The target was a DUF222 domain-containing protein from Nocardioides immobilis.

Target sequence: MIRTGIYWQREVYDLARSAYVADLDATPAGPAFFVDWLRCALDEHAARTPEARADRAANLPEVTAGCGFNQMYPLPAGLLEQVKEAITEDRKQLGRASSRSAFAREAVLVAVEAARRRRGGTLPPPNQLPNRRPRRYP

Starting nanobody, numbered sequentially along the chain: QVQLQESGGGLVEAGGSLRLSCLGSGLSPDRLPMGWFRQAPGKEREFVASITWSGLITNYADSVKGRFTISRDNAKNTVYLQMSSLKPEDTAVYYCAGYNYFTINVWGQGTQVTVSS

Co-folded model of the target and the binder:
């Protein structure tokens, strides 16, 4: 595990938290903690082809610009390498430039849209997350 | 459309080992997370193990941790479940499943595992 910084826009972070809460009760195995949700979002996006990443990114809703903040997460070294390889693929094959934080924000927004679709177009409001400890799966 | 076919089930003595395989076919995206589930008679289907396409992230039910190992070979479009130290309580139909994030999109037909005492 490597402590890794991600620079968030507030709106993106709140949407990610809302999607995490929506996925807590997912069967068969919802995420135990937000960082597990985040690792899954990164892994699935990095596993896509460059074309699939670009297509998903093109259909994302606009996010309001604003002051951001940095948050540190423990991420596997192999996942970070996979993200780096995906960024390189996108640049070489499609001319898409990105950074680790920009890639992470894109990956999160794609996962948020997937969660929204599974729930018929709704997620909890970004600031109405339940005040409970994450469930442990049996 | 993606189709999943399990194999490798059978009868095995308690303490024994068995390896299940799940072959994807059709227009299978060989980049989906995959999982194994099981259903004993009269019980609900329960989670056993999951693996991301990269193989870097795995999850296990507490009841199988240390005894079962999930792995995948993406070149063969196959996911494996290596089961060791089998117990009669592991007797069930085992199902392979394909995910998108935390939602199951496709199920296999199942393979029977029976552990005799």
């Amino acid at each position: 595990m490597i402590r890794t910084g991600i620079y968030w826009q507030r709106e993106v972070y709140d949407l990610a938290r809302s999607a995490y809460v929506a996925d807590l009760d997912a069967t068969p195995a919802g995420p135990a903690f937000f960082v597990d949700w985040l690792r899954c979002a990164l892994d699935e996006h990095a596993a896509r082809t460059p074309e699939a990443r670009a297509d998903r990114a093109a259909n994302l809703p606009e996010v309001t610009a604003g002051c951001g903040f940095n948050q540190m997460y423990p991420l596997p070294a192999g996942l970070l390498e996979q993200v780096k390889e995906a960024i390189t693929e996108d640049r070489k094959q499609l001319g898409r430039a990105s950074s680790r934080s920009a890639f992470a924000r894109e990956a999160v927004l794609v996962a948020v849209e997937a969660a929204r679709r599974r729930r018929g177009g709704t997620l909890p409001p970004p600031n109405q997350l339940p005040n409970r400890r994450p469930r442990r799966y049996p | 459309q993606v189709q999943l076919q399990e194999s490798g089930g059978g009868l095995v003595e308690a303490g024994g080992s068995l390896r299940l395989s799940c072959l994807g076919s059709g227009l299978s995206p060989d980049r989906l997370p995959m999982g194994w589930f099981r259903q004993a008679p009269g019980k609900e289907r329960e989670f056993v193990a999951s693996i991301t396409w990269s193989g870097l992230i795995t999850n296990y039910a507490d009841s199988v941790k240390g005894r079962f190992t999930i792995s995948r070979d993406n070149a063969k479009n196959t996911v494996y479940l290596q089961m060791s130290s089998l117990k009669p309580e592991d007797t069930a139909v085992y199902y392979c499943a394909g995910y998108n994030y935390f939602t199951i999109n496709v199920w296999g037909q199942g393979t029977q595992v029976t552990v005799s005492s």

All structures and outcomes here were computed, and none was confirmed by experiment.

The first mutant changed R to I at position 31, in the binder's CDR1. The starting design had no reliable pose, so R31 had no assignable partner. The mutation was predicted to weaken binding. The mutant could not be placed with confidence either, leaving the loss unexplained, and the starting design remained the incumbent.

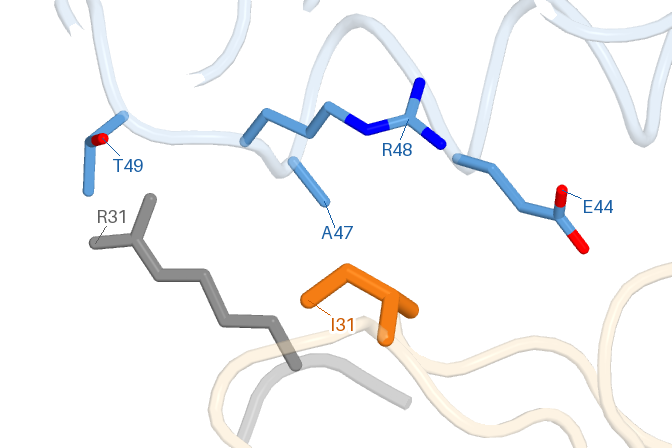
R to I at position 31 near target E44, A47, R48 and T49, with the old side chain gray, the new one orange and the target's residues blue. The close-ups each come from a single predicted structure, whose polar contacts are dashed; some don't hold up in repeat predictions, and the text doesn't count them.

The next mutant changed Y to N at position 101, in CDR3, where the tyrosine likewise had no assignable partner. Predicted binding with this mutation held about level. The pose was still uncertain, so the result said little about what the position needed, and the incumbent stayed.

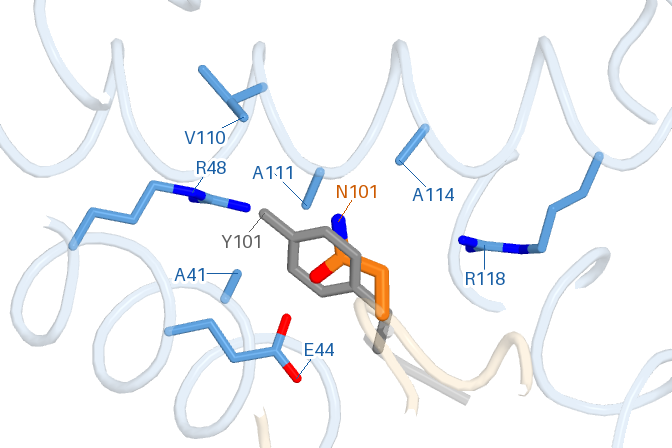
Y to N at position 101, with target residues including E44, R48, A111 and A114.

In CDR2 came N to F at position 59, another residue without established contacts. Under this mutation, predicted affinity went up. A credible pose appeared, with F59 lying against target G30 and P31 in a loop and D36 and C40 in a helix. The flat, nonpolar ring probably covered this patch better than a small amide could. This mutant became the incumbent.

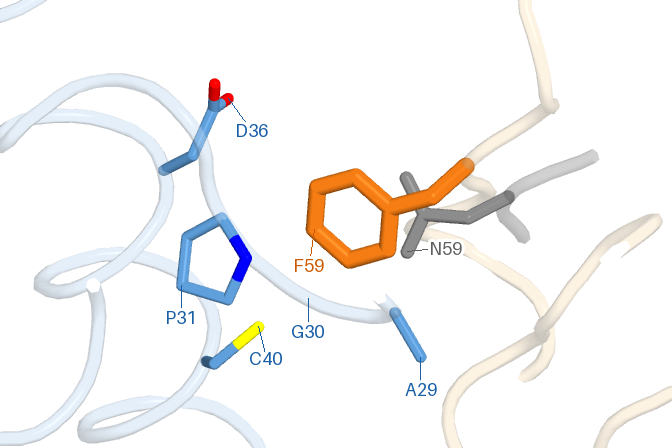
N to F at position 59, with target A29, G30, P31, D36 and C40.

Two CDR2 mutations followed together, S to Y at position 54 and F to Y at position 59. S54 had hydrogen-bonded to target D43, while F59 had covered the patch around target P31 and C40. Carrying both, the binder was predicted to bind less readily, and its pose became uncertain. Either extra bulk at 54 or a hydroxyl at 59 could have been responsible. Neither was kept.

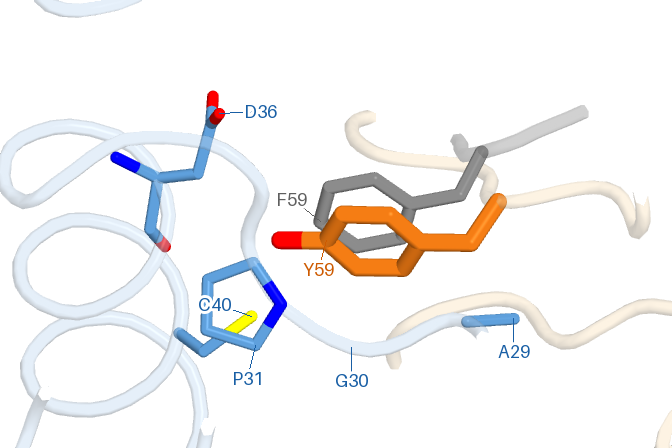
F to Y at position 59, with target A29, G30, P31, D36 and C40.

Also in CDR2 came L to I at position 56, where the leucine had rested on target G78. This mutation improved predicted binding. I56 touched target P76 and L79 as well as G78, suggesting that branching closer to the backbone suited the start of this helix. The mutant became the incumbent.

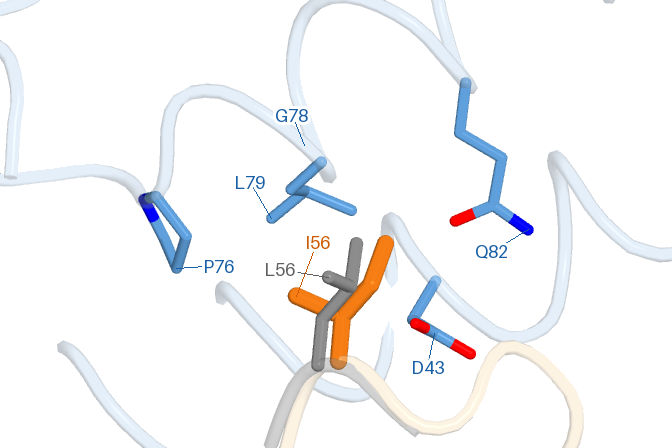
L to I at position 56, with target D43, P76, G78, L79 and Q82.

S to Y at position 54 was then tried alone, again replacing the serine that hydrogen-bonded to target D43. Predicted binding worsened sharply, and no dependable pose remained. Tyrosine also has a hydroxyl, but holds it much farther from the backbone, so it probably could not make the same bond and may have crowded the helix. S54 stayed.

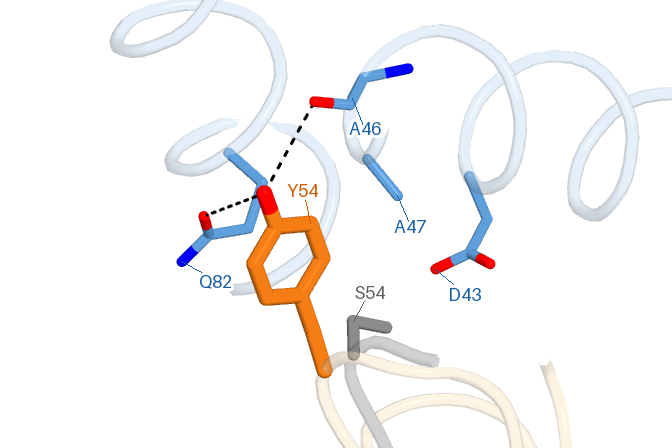
S to Y at position 54, with target D43, A46, A47 and Q82.

Back in CDR1 came P to N at position 33. The proline had made no consistent contact with the target. Under this mutation, predicted affinity rose greatly. N33 hydrogen-bonded to target E44, and the backbone of binder Y101 gained a bond to the same glutamate. Proline has no donor to offer a carboxylate, so asparagine probably supplied a missing partner and may have helped CDR3 settle alongside. This became the incumbent.

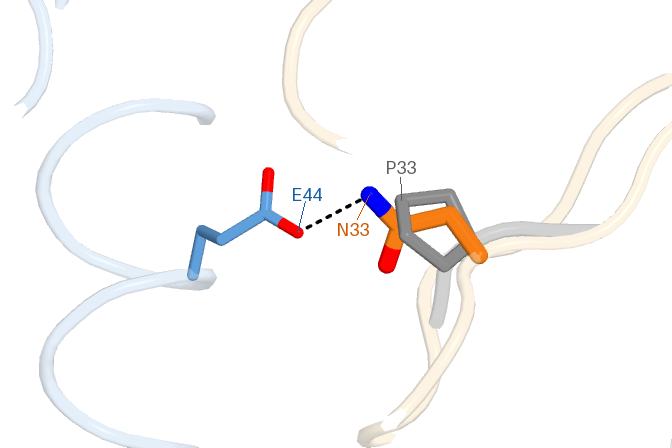
P to N at position 33, with target E44.

The next mutant combined F to Y at position 102 with T to D at position 103, both in CDR3. F102 had packed against target D23, T27, P31, W37 and C40, and T103 against target R118. With the pair, the binder was predicted to bind more readily. Y102 kept target D23, P31 and W37 but traded T27 and C40 for A26, G30 and R118, while D103 added a salt bridge to R118. Charge pairing was a plausible contributor, though the credit could not be divided. Both mutations entered the incumbent.

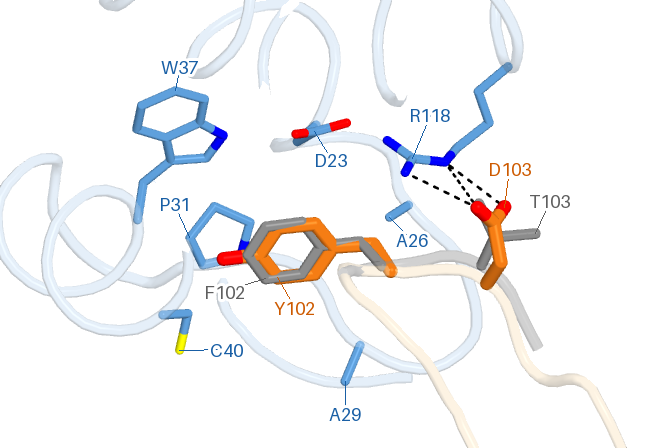
F to Y at position 102 and T to D at position 103, with target residues including D23, P31, W37 and R118.

Then came I to S at position 56. In the incumbent, this isoleucine lay against target G78, L79 and Q82. The mutation severely weakened predicted binding, and the pose could no longer be trusted. Serine was probably too small and polar to cover a surface that leucine had touched and isoleucine had covered more fully. I56 was retained.

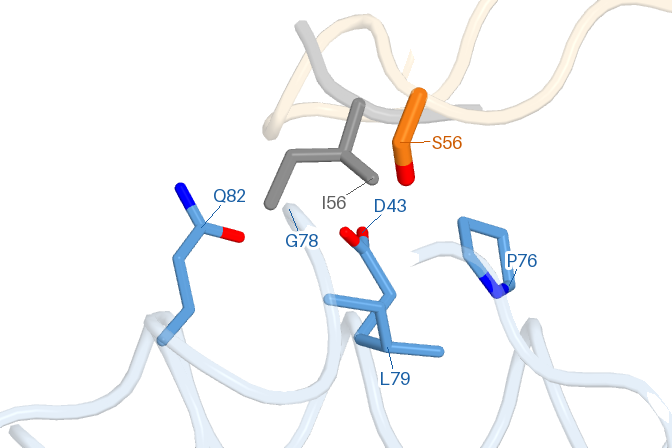
I to S at position 56, with target D43, P76, G78, L79 and Q82.

Another mutant paired D to E at position 30, in CDR1, with Y to H at position 99, in CDR3. D30 had formed a salt bridge with target R56, and Y99 had only grazed target E44. Predicted binding with the pair worsened greatly. E30 kept the bridge and H99 found no stable partner, but the pose shifted. Binder N100 and Y101 lost their hydrogen bonds to target E44, and Y101 lost its bond to target R48, while the binder's framework picked up target R136 and Y137. The new contacts apparently did not make up for the lost bonds. Neither mutation could be singled out, and the incumbent stayed.

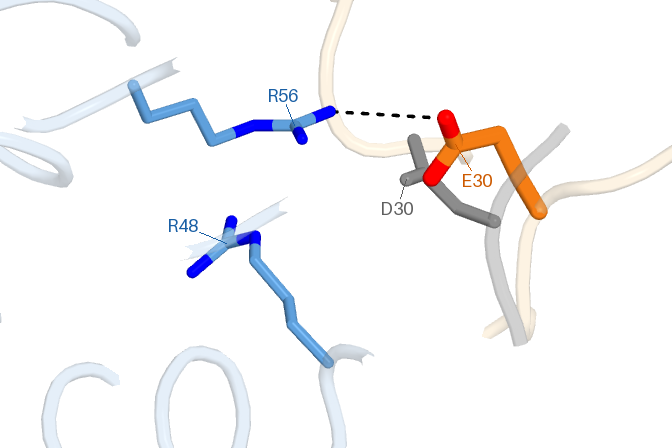
D to E at position 30, with target R48 and R56.

R to I at position 31 returned, this time with N to P at position 100, in CDR3. R31 had hydrogen-bonded to the backbone of target A47, and N100 to target E44. Under these mutations, predicted affinity fell steeply. In a shifted pose, I31 had no lasting contact, P100 only brushed target E44, and binder Y101 lost its bonds to target E44 and R48. Neither replacement side chain could donate a hydrogen bond, and proline may also have distorted the loop, but their shares were unresolved. Both were dropped.

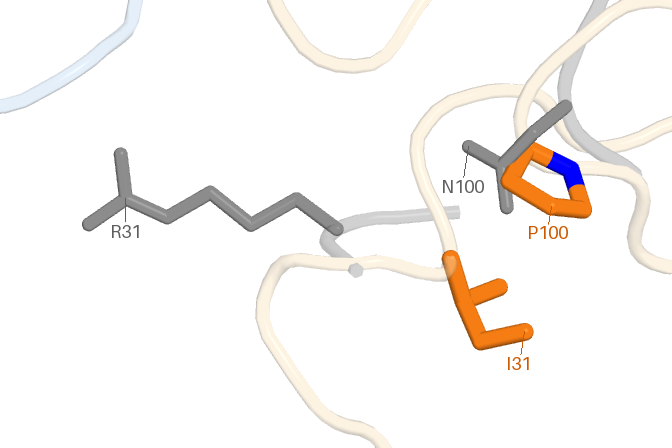
R to I at position 31 and N to P at position 100, with the old binder laid onto the new pose and no target residue close enough to draw.

Next, Y to N at position 101 was combined with Y to F at position 102. Y101 had packed against target E44, A111 and A114 and hydrogen-bonded to R48, with its backbone bonded to E44. Y102 had occupied the patch around target P31 and W37. This binder was predicted to bind less readily. N101 made backbone bonds to target E44 and R118 and touched A114, but lost R48 and the other packing. F102 exchanged target A26 and R118 for T27 and C40. Losing the ring at 101 was a plausible cause, although this mutant could not separate the two changes. The incumbent stood.

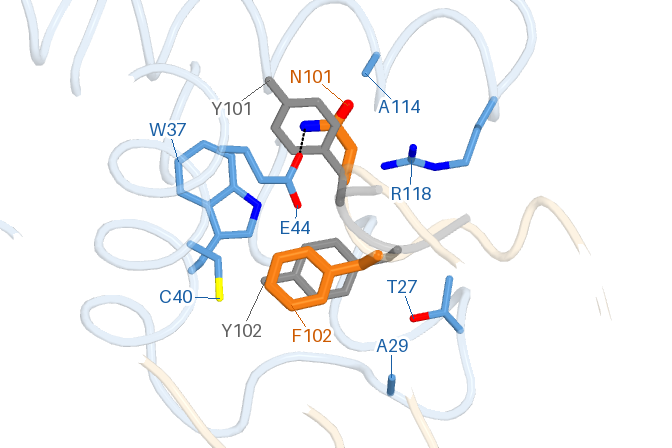
Y to N at position 101 and Y to F at position 102, with target residues including W37, C40, E44, A114 and R118.

In CDR2 came I to R at position 57, where the isoleucine had leaned on target R39 and D43. The mutation was predicted to weaken binding drastically, and it left no convincing pose. Although a nearby aspartate might seem to invite arginine, the long, positive side chain may have been crowded or repelled by target R39. I57 stayed.

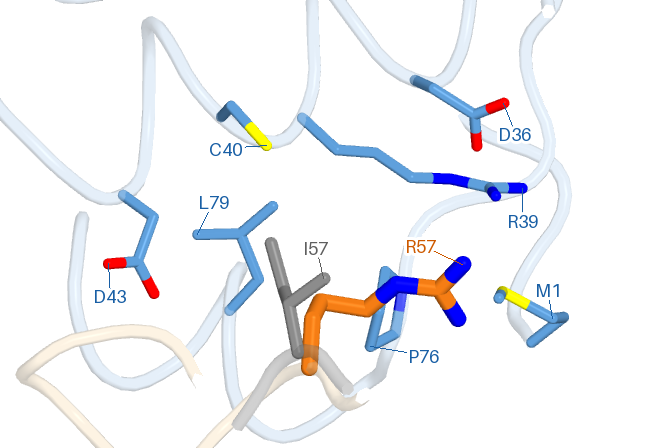
I to R at position 57, with the mutant laid onto the earlier design's pose and target residues including D36, R39, C40 and D43.

Y to N at position 101 was then tried alone on the incumbent, replacing the tyrosine that spanned target E44, R48, A111 and A114. Predicted binding worsened. N101 kept only the backbone bond to target E44 and the contact with A114. Nearby, binder N100 lost its bond to target E44, and binder D103 its salt bridge to target R118. The ring thus seemed to brace its neighbors too. The same mutation had been about neutral in the starting design, perhaps because there was no settled interface to disturb. Y101 was retained.

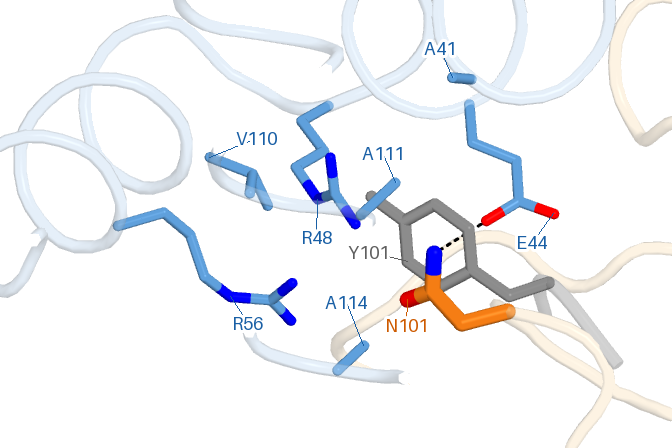
Y to N at position 101, with target residues including E44, R48, A111 and A114.

Y to E at position 101 replaced that same tyrosine, with its packing and its bonds to target E44 and R48. Under this mutation, predicted affinity dropped sharply. E101 formed salt bridges with target R48 and R56, but the pose shifted, positions 100 and 101 lost their bonds to target E44, and binder Y102 left target D23 and A26. Like asparagine, glutamate lacked the ring, and its charge may also have pushed the loop away from target E44. The incumbent stayed.

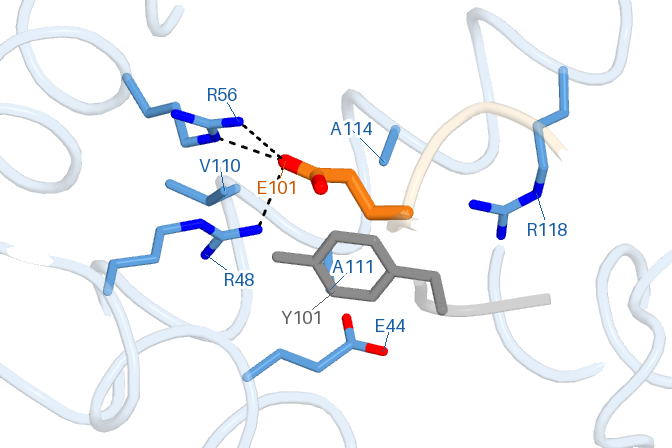
Y to E at position 101, with target residues including E44, R48, R56, A114 and R118.

The best design overall carried P to N at position 33, L to I at position 56, N to F at position 59, F to Y at position 102 and T to D at position 103. It had a confidently modelled interface and was predicted to bind far better than the start.

Final sequence: QVQLQESGGGLVEAGGSLRLSCLGSGLSPDRLNMGWFRQAPGKEREFVASITWSGIITFYADSVKGRFTISRDNAKNTVYLQMSSLKPEDTAVYYCAGYNYYDINVWGQGTQVTVSS

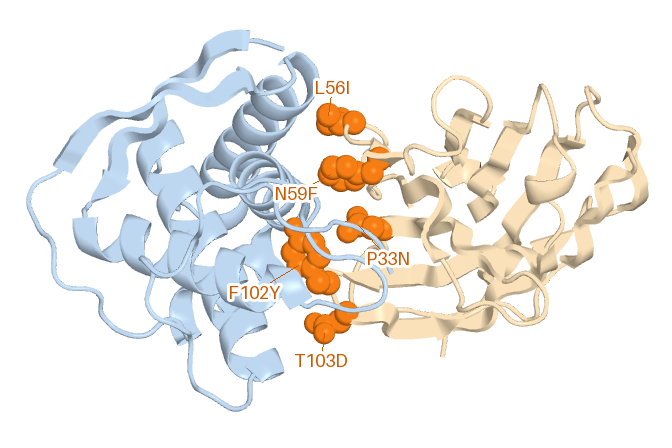
The whole final complex, with the target pale blue, the binder pale orange and the side chains that differ from the start as orange spheres.

The predictions favored a binder that offered hydrogen bonds to the target's acidic helix: N33, N100 and the Y101 backbone to target E44, and T52 and a small S54 to target D43. Around these they favored nonpolar packing, with I56 on target G78, L79 and Q82, I57 on target R39 and D43, and F59 on target D36 and C40. In CDR3 they favored tyrosine at 101, spanning target R48, A111 and A114, and the pairing of Y102 on target P31 and W37 with D103 at target R118. Binder D30 at target R56, binder R31 at target A47, and framework packing around target P28 completed the modelled site, though their separate contributions to it were untested.

The predictions argued against proline at 33, a bulky ring at 54, a small polar residue at 56, arginine at 57, and asparagine or glutamate at 101. They also disfavored mutants that gave up the CDR3 hydrogen bonds to target E44, even when new salt bridges formed elsewhere.